User: The target is the bacterial crossover junction endodeoxyribonuclease RuvC.

Target sequence: MRVLGIDPGIARLGWGVILEVSGEVKPIAYGCFTTDKRFQDDQRLQKLFSQINKVIKKYQPEVLAIEDLFFAANAKTALQVGQARGIVLLAAALAGLKVNSYTPLKIKLSLVGYGRAEKYQVQQMVETLLRIKEKIKIDDTADALAVALTHCYLYKLEQKLK

Starting minibinder: RERERERERERERFNHSTKIYFEFFKNTLKELKSSGGETAVLLLVFLIFHIREFIRLIRSYLRRQ

Modelled complex:
């Protein structure tokens, strides 16, 4: 099963593709897309949409894993995250991907065993589980891989509990 | 010499990864003591997956020694 994880944002959008086979996980590709704030939001979103479609076409994921949206104290940031999340969901729908979302609590429990884990602890476990030798430099990339890993661990169990 | 330095770096990575897995195991066992129902089932599932990955790490490391 190939899982695309996304950490949405208009300025930076983290992404990662993981292959899972019988509980064994390995990274296929990962990175972070950036946009320039001097461009209009519609142009920035168009660029992100194009880049996401290229990732989907190249790596052929079956599932999109994405973090649940929470309203932040900064309303402008929340709106921009929502806009970026919207174009990601649209790209997934057009490509026929199954969409699953996960709470920050569930991600932290799955990777660190502790619901109040800090970001650095999540990143350390992502690097360890995926055997990534060089530290991931961009938080958004690590967060995207984290949600993808969470899906790899949970999808069969959540189907059975329904 | 290059080979010896690479073995040292590999051992350091293995020790670091082992520490990270044991931190996960400690956290998860502590959380299980205060958890019930669905949360306990989830934690057990996560524990099983991480044990499997840790065993794969150990096997891979020993094969290279």
């Amino acid at each position: 099963m190939r899982v695309l994880g996304i950490d949405p944002g208009i300025a930076r959008l983290g992404w990662g593709v993981i292959l899972e086979v019988s509980g064994e996980v390995k990274p296929i590709a990962y990175g972070c897309f950036t946009t320039d704030k001097r461009f209009q939001d519609d142009q920035r979103l168009q660029k992100l949409f194009s880049q996401i479609n290229k990732v989907i076409k190249k790596y052929q994921p079956e599932v999109l894993a994405i973090e649940d949206l929470f309203f932040a104290a900064n309303a402008k940031t929340a709106l921009q995250v929502g806009q970026a999340r919207g174009i990601v969901l649209l790209a997934a729908a057009l490509a026929g991907l199954k969409v699953n979302s996960y709470t920050p609590l569930k991600i932290k429990l799955s990777l660190v065993g502790y619901g109040r884990a800090e970001k650095y602890q999540v990143q350390q476990m992502v690097e360890t589980l995926l055997r990534i030798k060089e530290k991931i430099k961009i938080d958004d990339t690590a967060d995207a891989l984290a949600v993808a890993l969470t899906h790899c661990y949970l999808y069969k169990l959540e189907q059975k509990l329904k | 010499r290059e080979r010896e330095r690479e073995r040292e770096r590999e051992r350091e990575r293995f020790n670091h990864s082992t520490k990270i897995y044991f931190e996960f195991f400690k956290n998860t066992l502590k959380e299980l003591k205060s958890s019930g129902g669905e949360t306990a089932v989830l934690l057990l599932v996560f524990l099983i997956f991480h044990i499997r990955e840790f065993i794969r790490l150990i096997r891979s490391y020993l094969r290279r020694q």

All structures and changes in binding discussed here are predictions, not measurements.

If we make Glu53Met in the starting binder, our reference, do we lose predicted affinity?

Expert: No, predicted affinity is kept. Methionine rests against the target's Leu129 just as glutamate does, so that contact apparently needs no charge. The binder's His50 loses its hydrogen bond to the backbone of target Ser110, without evident cost. The reference stays unchanged.

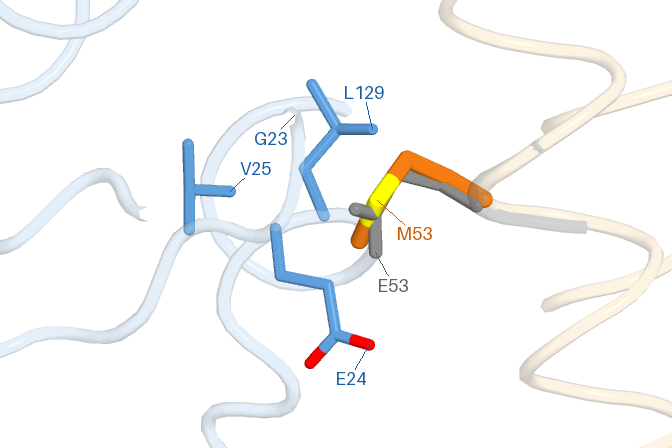
Glu53Met near Glu24 and Leu129, with the old side chain gray, the new one orange and target residues blue. Throughout, dashed lines are the polar contacts of just the one model drawn; the description keeps to bonds found in a majority of the models.

User: Would the Glu31Asp mutant lose its grip in the model?

Expert: Yes, its modelled grip loosens. Glu31 only grazes the target's Leu109 and Gly113, while the shorter aspartate settles against target Tyr114. Elsewhere, binder Arg52 gains a hydrogen bond to the target's Ser22 backbone, and binder Glu53 a salt bridge to target Arg131. These gains leave the decline unexplained.

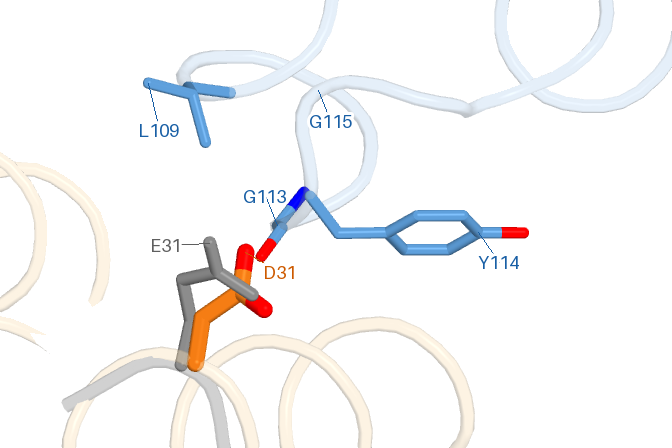
Glu31Asp with target Leu109, Gly113 and Tyr114.

User: Is Leu42Val expected to increase affinity?

Expert: No, a decrease is expected. Leu42, on the binder's second helix, lightly brushes the target's Lys106, Leu154 and Leu157. Valine leans on Leu157 alone, and binder His50 loses its hydrogen bond. Leucine's longer reach may suit this edge, or valine's weaker preference for helices may matter.

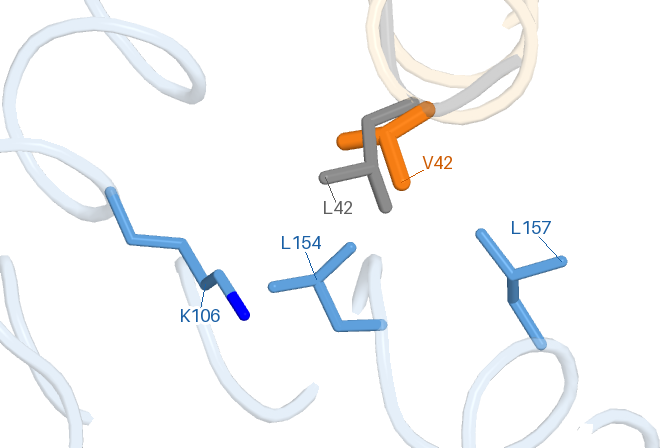
Leu42Val with target Lys106, Leu154 and Leu157.

User: Assess whether Phe24Gly is likely to gain or lose affinity.

Expert: It is likely to lose a great deal. Phe24, on the first helix, lies against the target's Leu111, Val112, Gly113 and Met125. With glycine, the binder can no longer be placed reliably. Removing the ring probably empties a hydrophobic patch, and glycine may also weaken the helix.

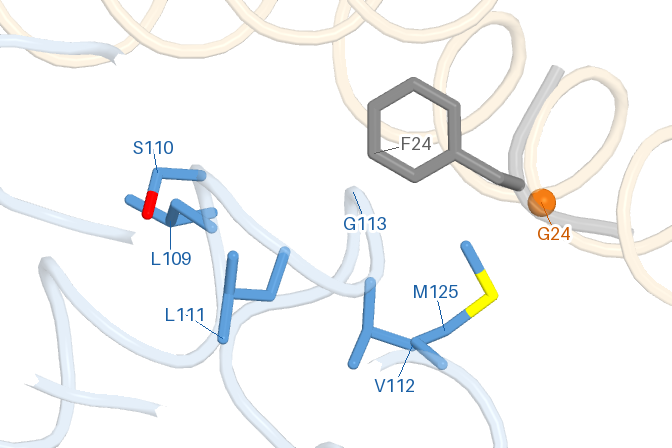
Phe24Gly with target Leu111, Val112, Gly113 and Met125.

User: If we make Tyr21Thr, does predicted affinity fall?

Expert: Yes, it falls sharply. Tyr21 covers Thr128 and Leu129 on a target helix, whereas the mutant has no trustworthy bound arrangement. A short, branched threonine presumably cannot span the surface that the aromatic ring does.

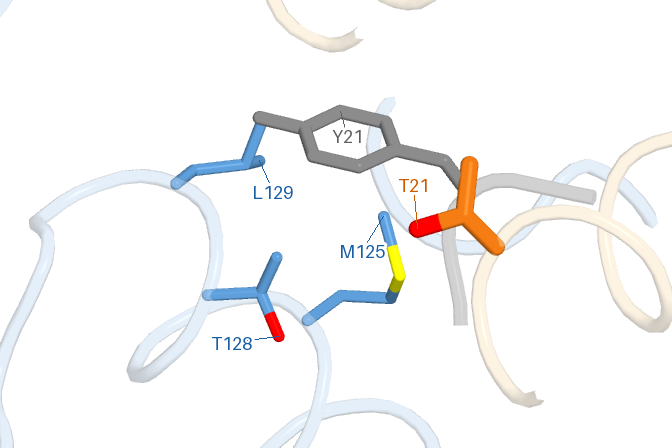
Tyr21Thr with target Met125, Thr128 and Leu129.

User: Would Phe46Gln together with His50Glu weaken the modelled grip?

Expert: Yes, severely. Phe46 nestles among the target's Leu109, Ser110, Tyr153 and Leu154. His50, a helical turn away, bonds to the target's Ser110 backbone and touches its Met125, Leu129 and Tyr153. The mutant's position on the target becomes uncertain. Flexible polar side chains probably suit this largely nonpolar surface poorly, though neither replacement can be blamed individually.

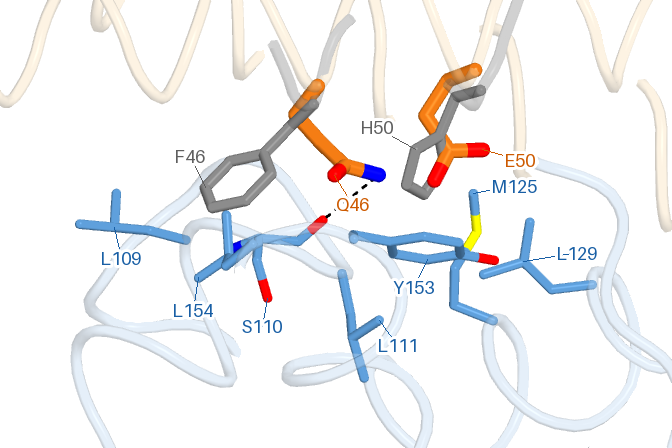
Phe46Gln and His50Glu with target Leu109, Ser110, Met125, Leu129, Tyr153 and Leu154.

User: Is Asn27Asp expected to raise affinity?

Expert: No, a large decrease is expected. Asn27 hydrogen bonds to the backbone of target Val112 and lies along Gly113 and Tyr114 in the adjoining loop. With aspartate, no dependable complex emerges. The shapes are nearly identical, so the likely problem is exchanging an amide, which can donate a hydrogen bond, for a charged group that cannot.

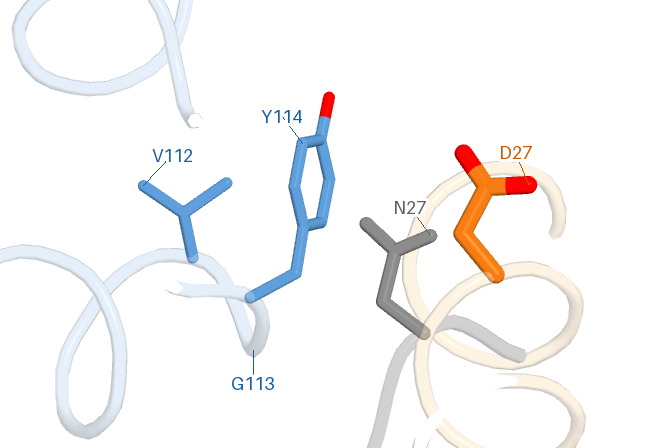
Asn27Asp with target Val112, Gly113 and Tyr114.

User: Is Thr28Gln likely to gain or lose affinity?

Expert: It is likely to lose affinity. Both side chains merely skim the target's Gly113. Binder Glu53 gains a salt bridge to target Arg131, while binder His50 loses its hydrogen bond. That bond also disappears harmlessly with Glu53Met, so the contacts offer no clear cause.

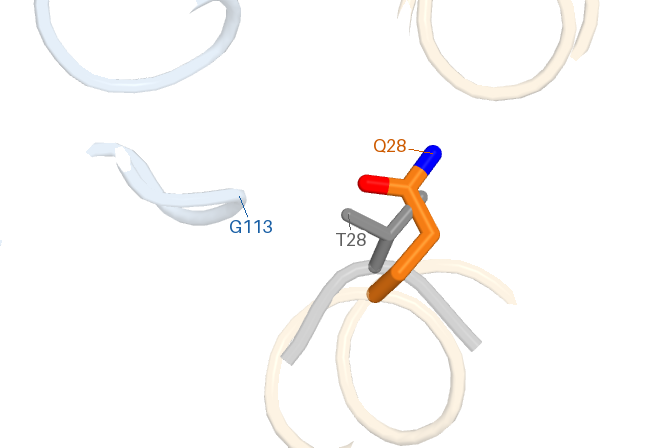
Thr28Gln with target Gly113.

User: If we make His50Tyr, do we lose predicted affinity?

Expert: Yes, a lot of it. Tyrosine still bonds to the target's Ser110 backbone and touches its Leu129 and Tyr153, but trades contact with target Met125 for closer contact with Ser110. Binder Leu43 also meets target Gly113. The larger ring may fit this site poorly; the hydrogen bond alone evidently isn't enough.

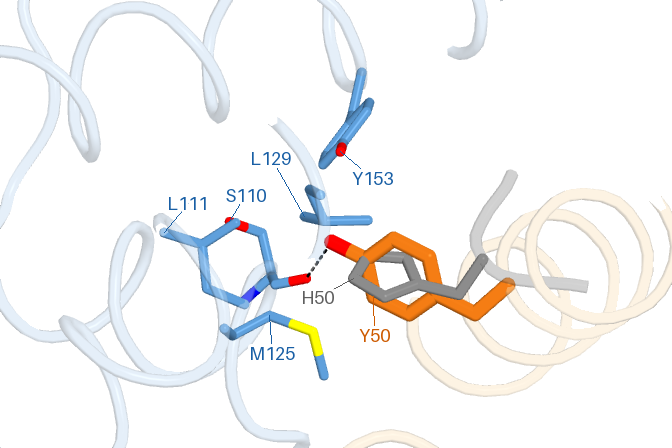
His50Tyr with target Ser110, Met125, Leu129 and Tyr153.

User: Would the Phe24Met mutant hold the target less tightly in the model?

Expert: Yes, its modelled hold loosens. Methionine keeps the target's Val112 and Met125 but gives up Leu111 and Gly113. Binder Asn27 loses its hydrogen bond and its contact with target Gly113, while binder His50 exchanges target Met125 for Leu111. The loss is milder than with glycine, suggesting that a flexible hydrophobic chain partly substitutes for the ring.

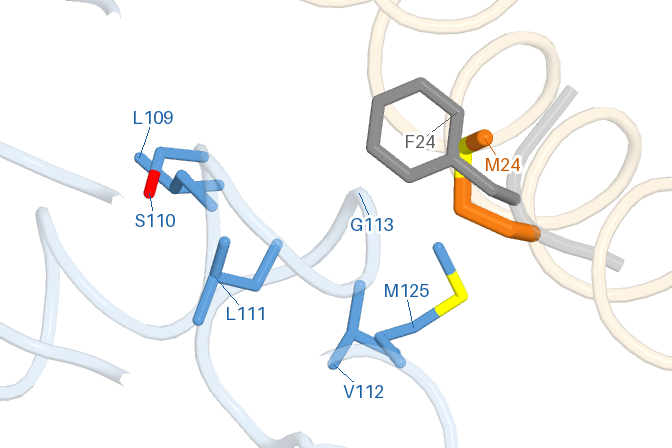
Phe24Met with target Leu111, Val112, Gly113 and Met125.

User: Is the combination of Ile20Thr and Phe24Trp expected to increase affinity?

Expert: No, a steep drop is expected, with no convincing placement of the binder. Ile20 normally sits against the target's Gln124 and Met125, next to the patch under the binder's Phe24. Threonine offers less nonpolar surface and tryptophan may be too bulky, but their effects cannot be separated.

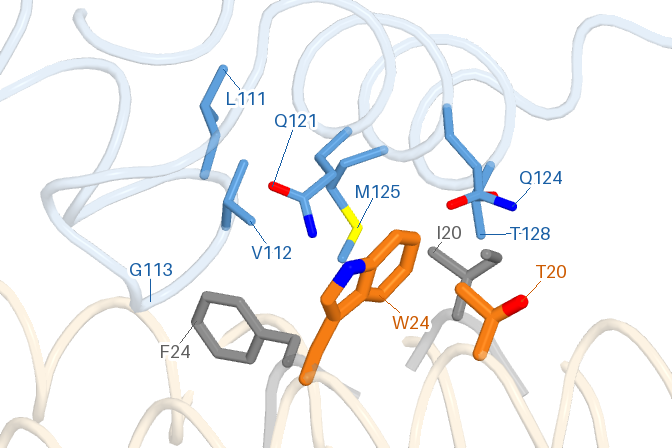
Ile20Thr and Phe24Trp with target Leu111, Val112, Gln124 and Met125.

User: Assess the likely effect on affinity of Ile20Pro with Glu31Gln.

Expert: A loss is likely. Pro20 keeps the target's Gln124 but not Met125, and Gln31 remains peripheral, near target Gly113 and Tyr114. Binder Phe24 also leaves Met125, and binder His50 loses its bond. The Arg52 and Glu53 contacts seen with Glu31Asp return, again without an overall gain. Proline may distort the first helix, though either replacement could contribute.

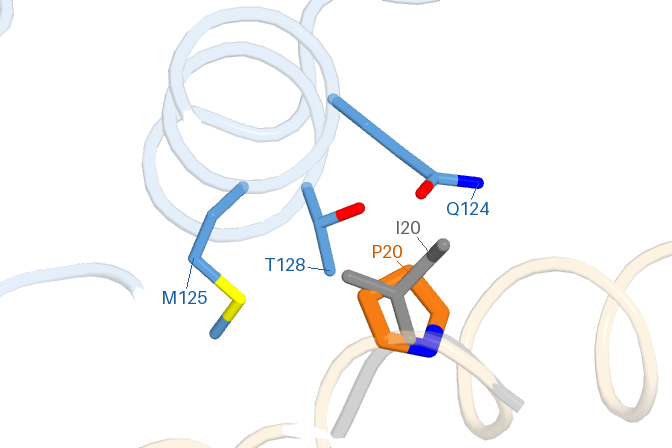
Ile20Pro with target Gln124, Met125 and Thr128.

User: If we make Phe46His, does predicted affinity drop?

Expert: Yes, it drops. Histidine keeps the target's Ser110, Tyr153 and Leu154 and adds a hydrogen bond to Ser110, but loses Leu109. Binder Leu42 now presses on target Leu109 and Leu154. The site seems to value a hydrophobic ring above an extra polar bond.

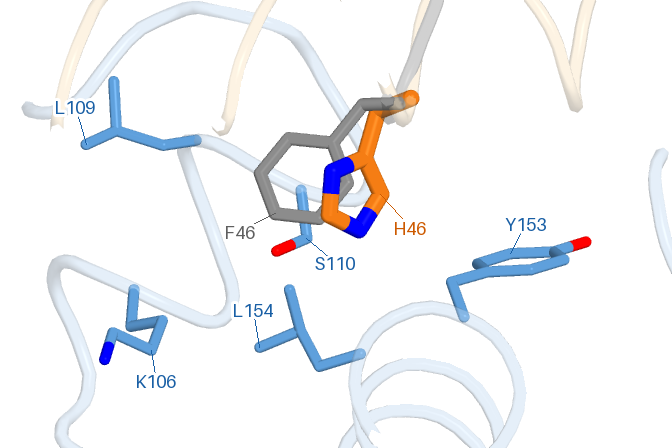
Phe46His with target Leu109, Ser110, Tyr153 and Leu154.

User: Would a mutant carrying Ile20Tyr and Leu43Thr lose grip in the model?

Expert: No, its modelled grip stays about the same, although the binder shifts. Tyr20 leaves the target's Gln124, bonds to its Leu111 backbone and covers Met125, Thr128 and Leu129, taking over the last two from binder Tyr21. Thr43 only brushes target Leu109, which leucine contacts firmly. Binder Lys30 reaches target Tyr114, and binder Glu31 bonds to the target's Gly115 backbone. Gains and losses may cancel, and the starting design remains the reference.

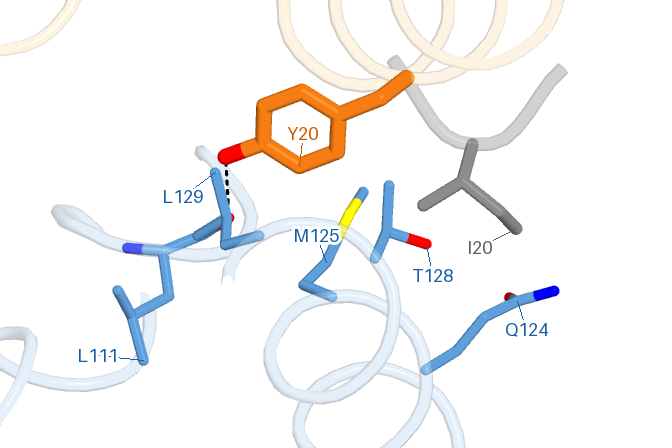
Ile20Tyr with target Leu111, Met125, Thr128 and Leu129.

User: Are Arg13Phe and Val41Arg together expected to increase affinity?

Expert: No, essentially no change is expected. Phe13 lies against the target's Arg131 and Lys133, removing the like-charge pairing of Arg13 with Lys133, but binder Arg64 now approaches that lysine. Arg41 grazes target Leu157 and Leu161, where valine has no steady contact, and binder His50 loses its bond. Any relief from repulsion may be offset, and neither replacement is kept.

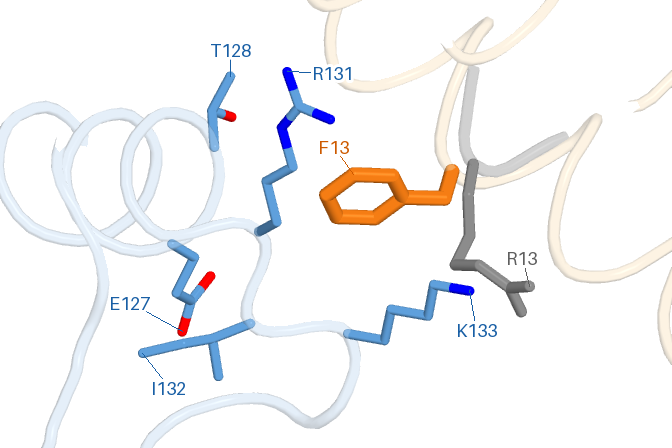
Arg13Phe with target Arg131 and Lys133.

User: Is Phe49His with Glu53Gln likely to gain or lose affinity?

Expert: It is likely to gain affinity. Phe49 touches the target's Gly23 and Tyr153; histidine leaves Gly23 but stays against Tyr153 and hydrogen bonds to its backbone. Gln53 keeps glutamate's contact with target Leu129 and bonds to the Gly23 backbone. Both can donate hydrogen bonds, which may suit the exposed backbone here, though the credit cannot be divided. This mutant becomes the reference.

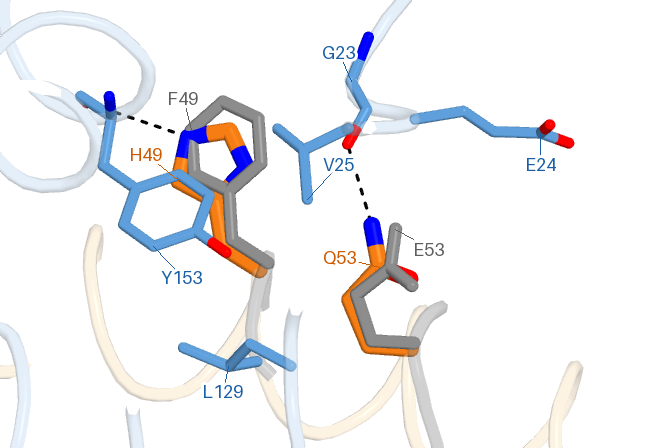
Phe49His and Glu53Gln with target Gly23, Glu24, Leu129 and Tyr153.

User: If we add Leu57Glu to that reference, do we lose predicted affinity?

Expert: No, predicted affinity rises, and the replacement is kept. Leucine and glutamate both make only glancing contact with the target's Arg131. A negative charge near that arginine may help, although no salt bridge appears. Binder Tyr21 gains contact with target Met125, while binder Gln53 loses its bond to target Gly23 and its contact with Leu129, so the contacts explain the gain only partly.

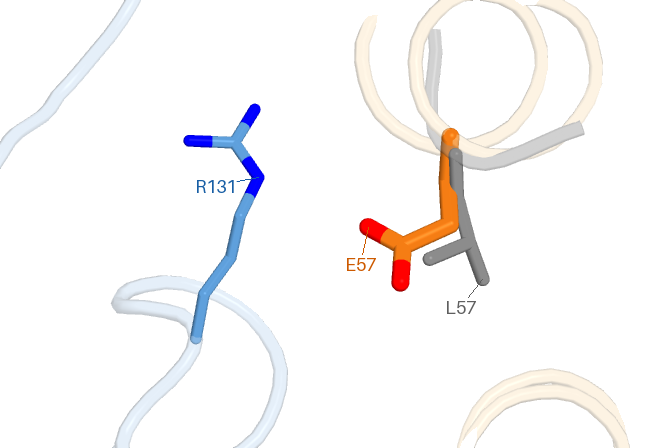
Leu57Glu with target Arg131.

User: Which design is best overall?

Expert: The one carrying Phe49His, Glu53Gln and Leu57Glu. It is predicted to bind far better than the start, with a confidently modelled interface.

Its sequence is: RERERERERERERFNHSTKIYFEFFKNTLKELKSSGGETAVLLLVFLIHHIRQFIREIRSYLRRQ

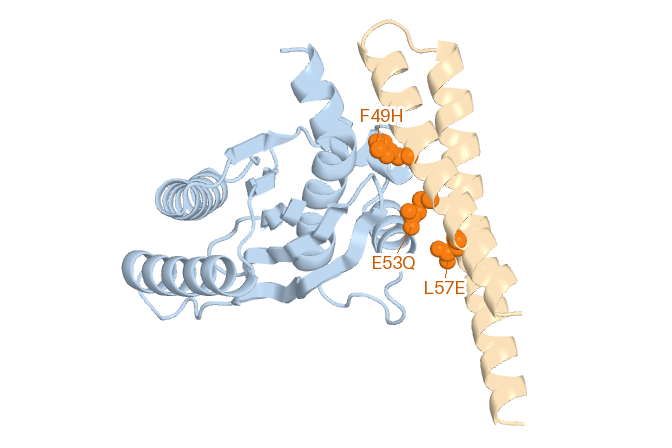
The final complex, with the target pale blue, the binder pale orange and side chains that differ from the start as orange spheres.

User: What does this target want from a binder?

Expert: The predictions favor two helices covering the largely nonpolar surface around the target's Leu109 to Gly113, Met125, Leu129 and Tyr153. On the binder's first helix, they favor aromatic Tyr21 and Phe24, with an amide at 27 to bond to the target's backbone. Binder position 20 appears to suit a substantial side chain with nonpolar surface. On the second helix, they favor hydrophobic Phe46 and compact His50, with leucine over valine at 42.

The predicted gains come further along that helix, from His49 with Gln53, and from Glu57 near the target's Arg131. Binder Arg56 keeps its salt bridge to target Glu24.

The predictions argue against shrinking binder positions 21 or 24, making 46 polar, enlarging 50 to tyrosine or placing an acid at 27. Even lightly contacting positions such as 28 and 31 can be costly to change, and an added hydrogen bond or salt bridge does not by itself mean better predicted binding.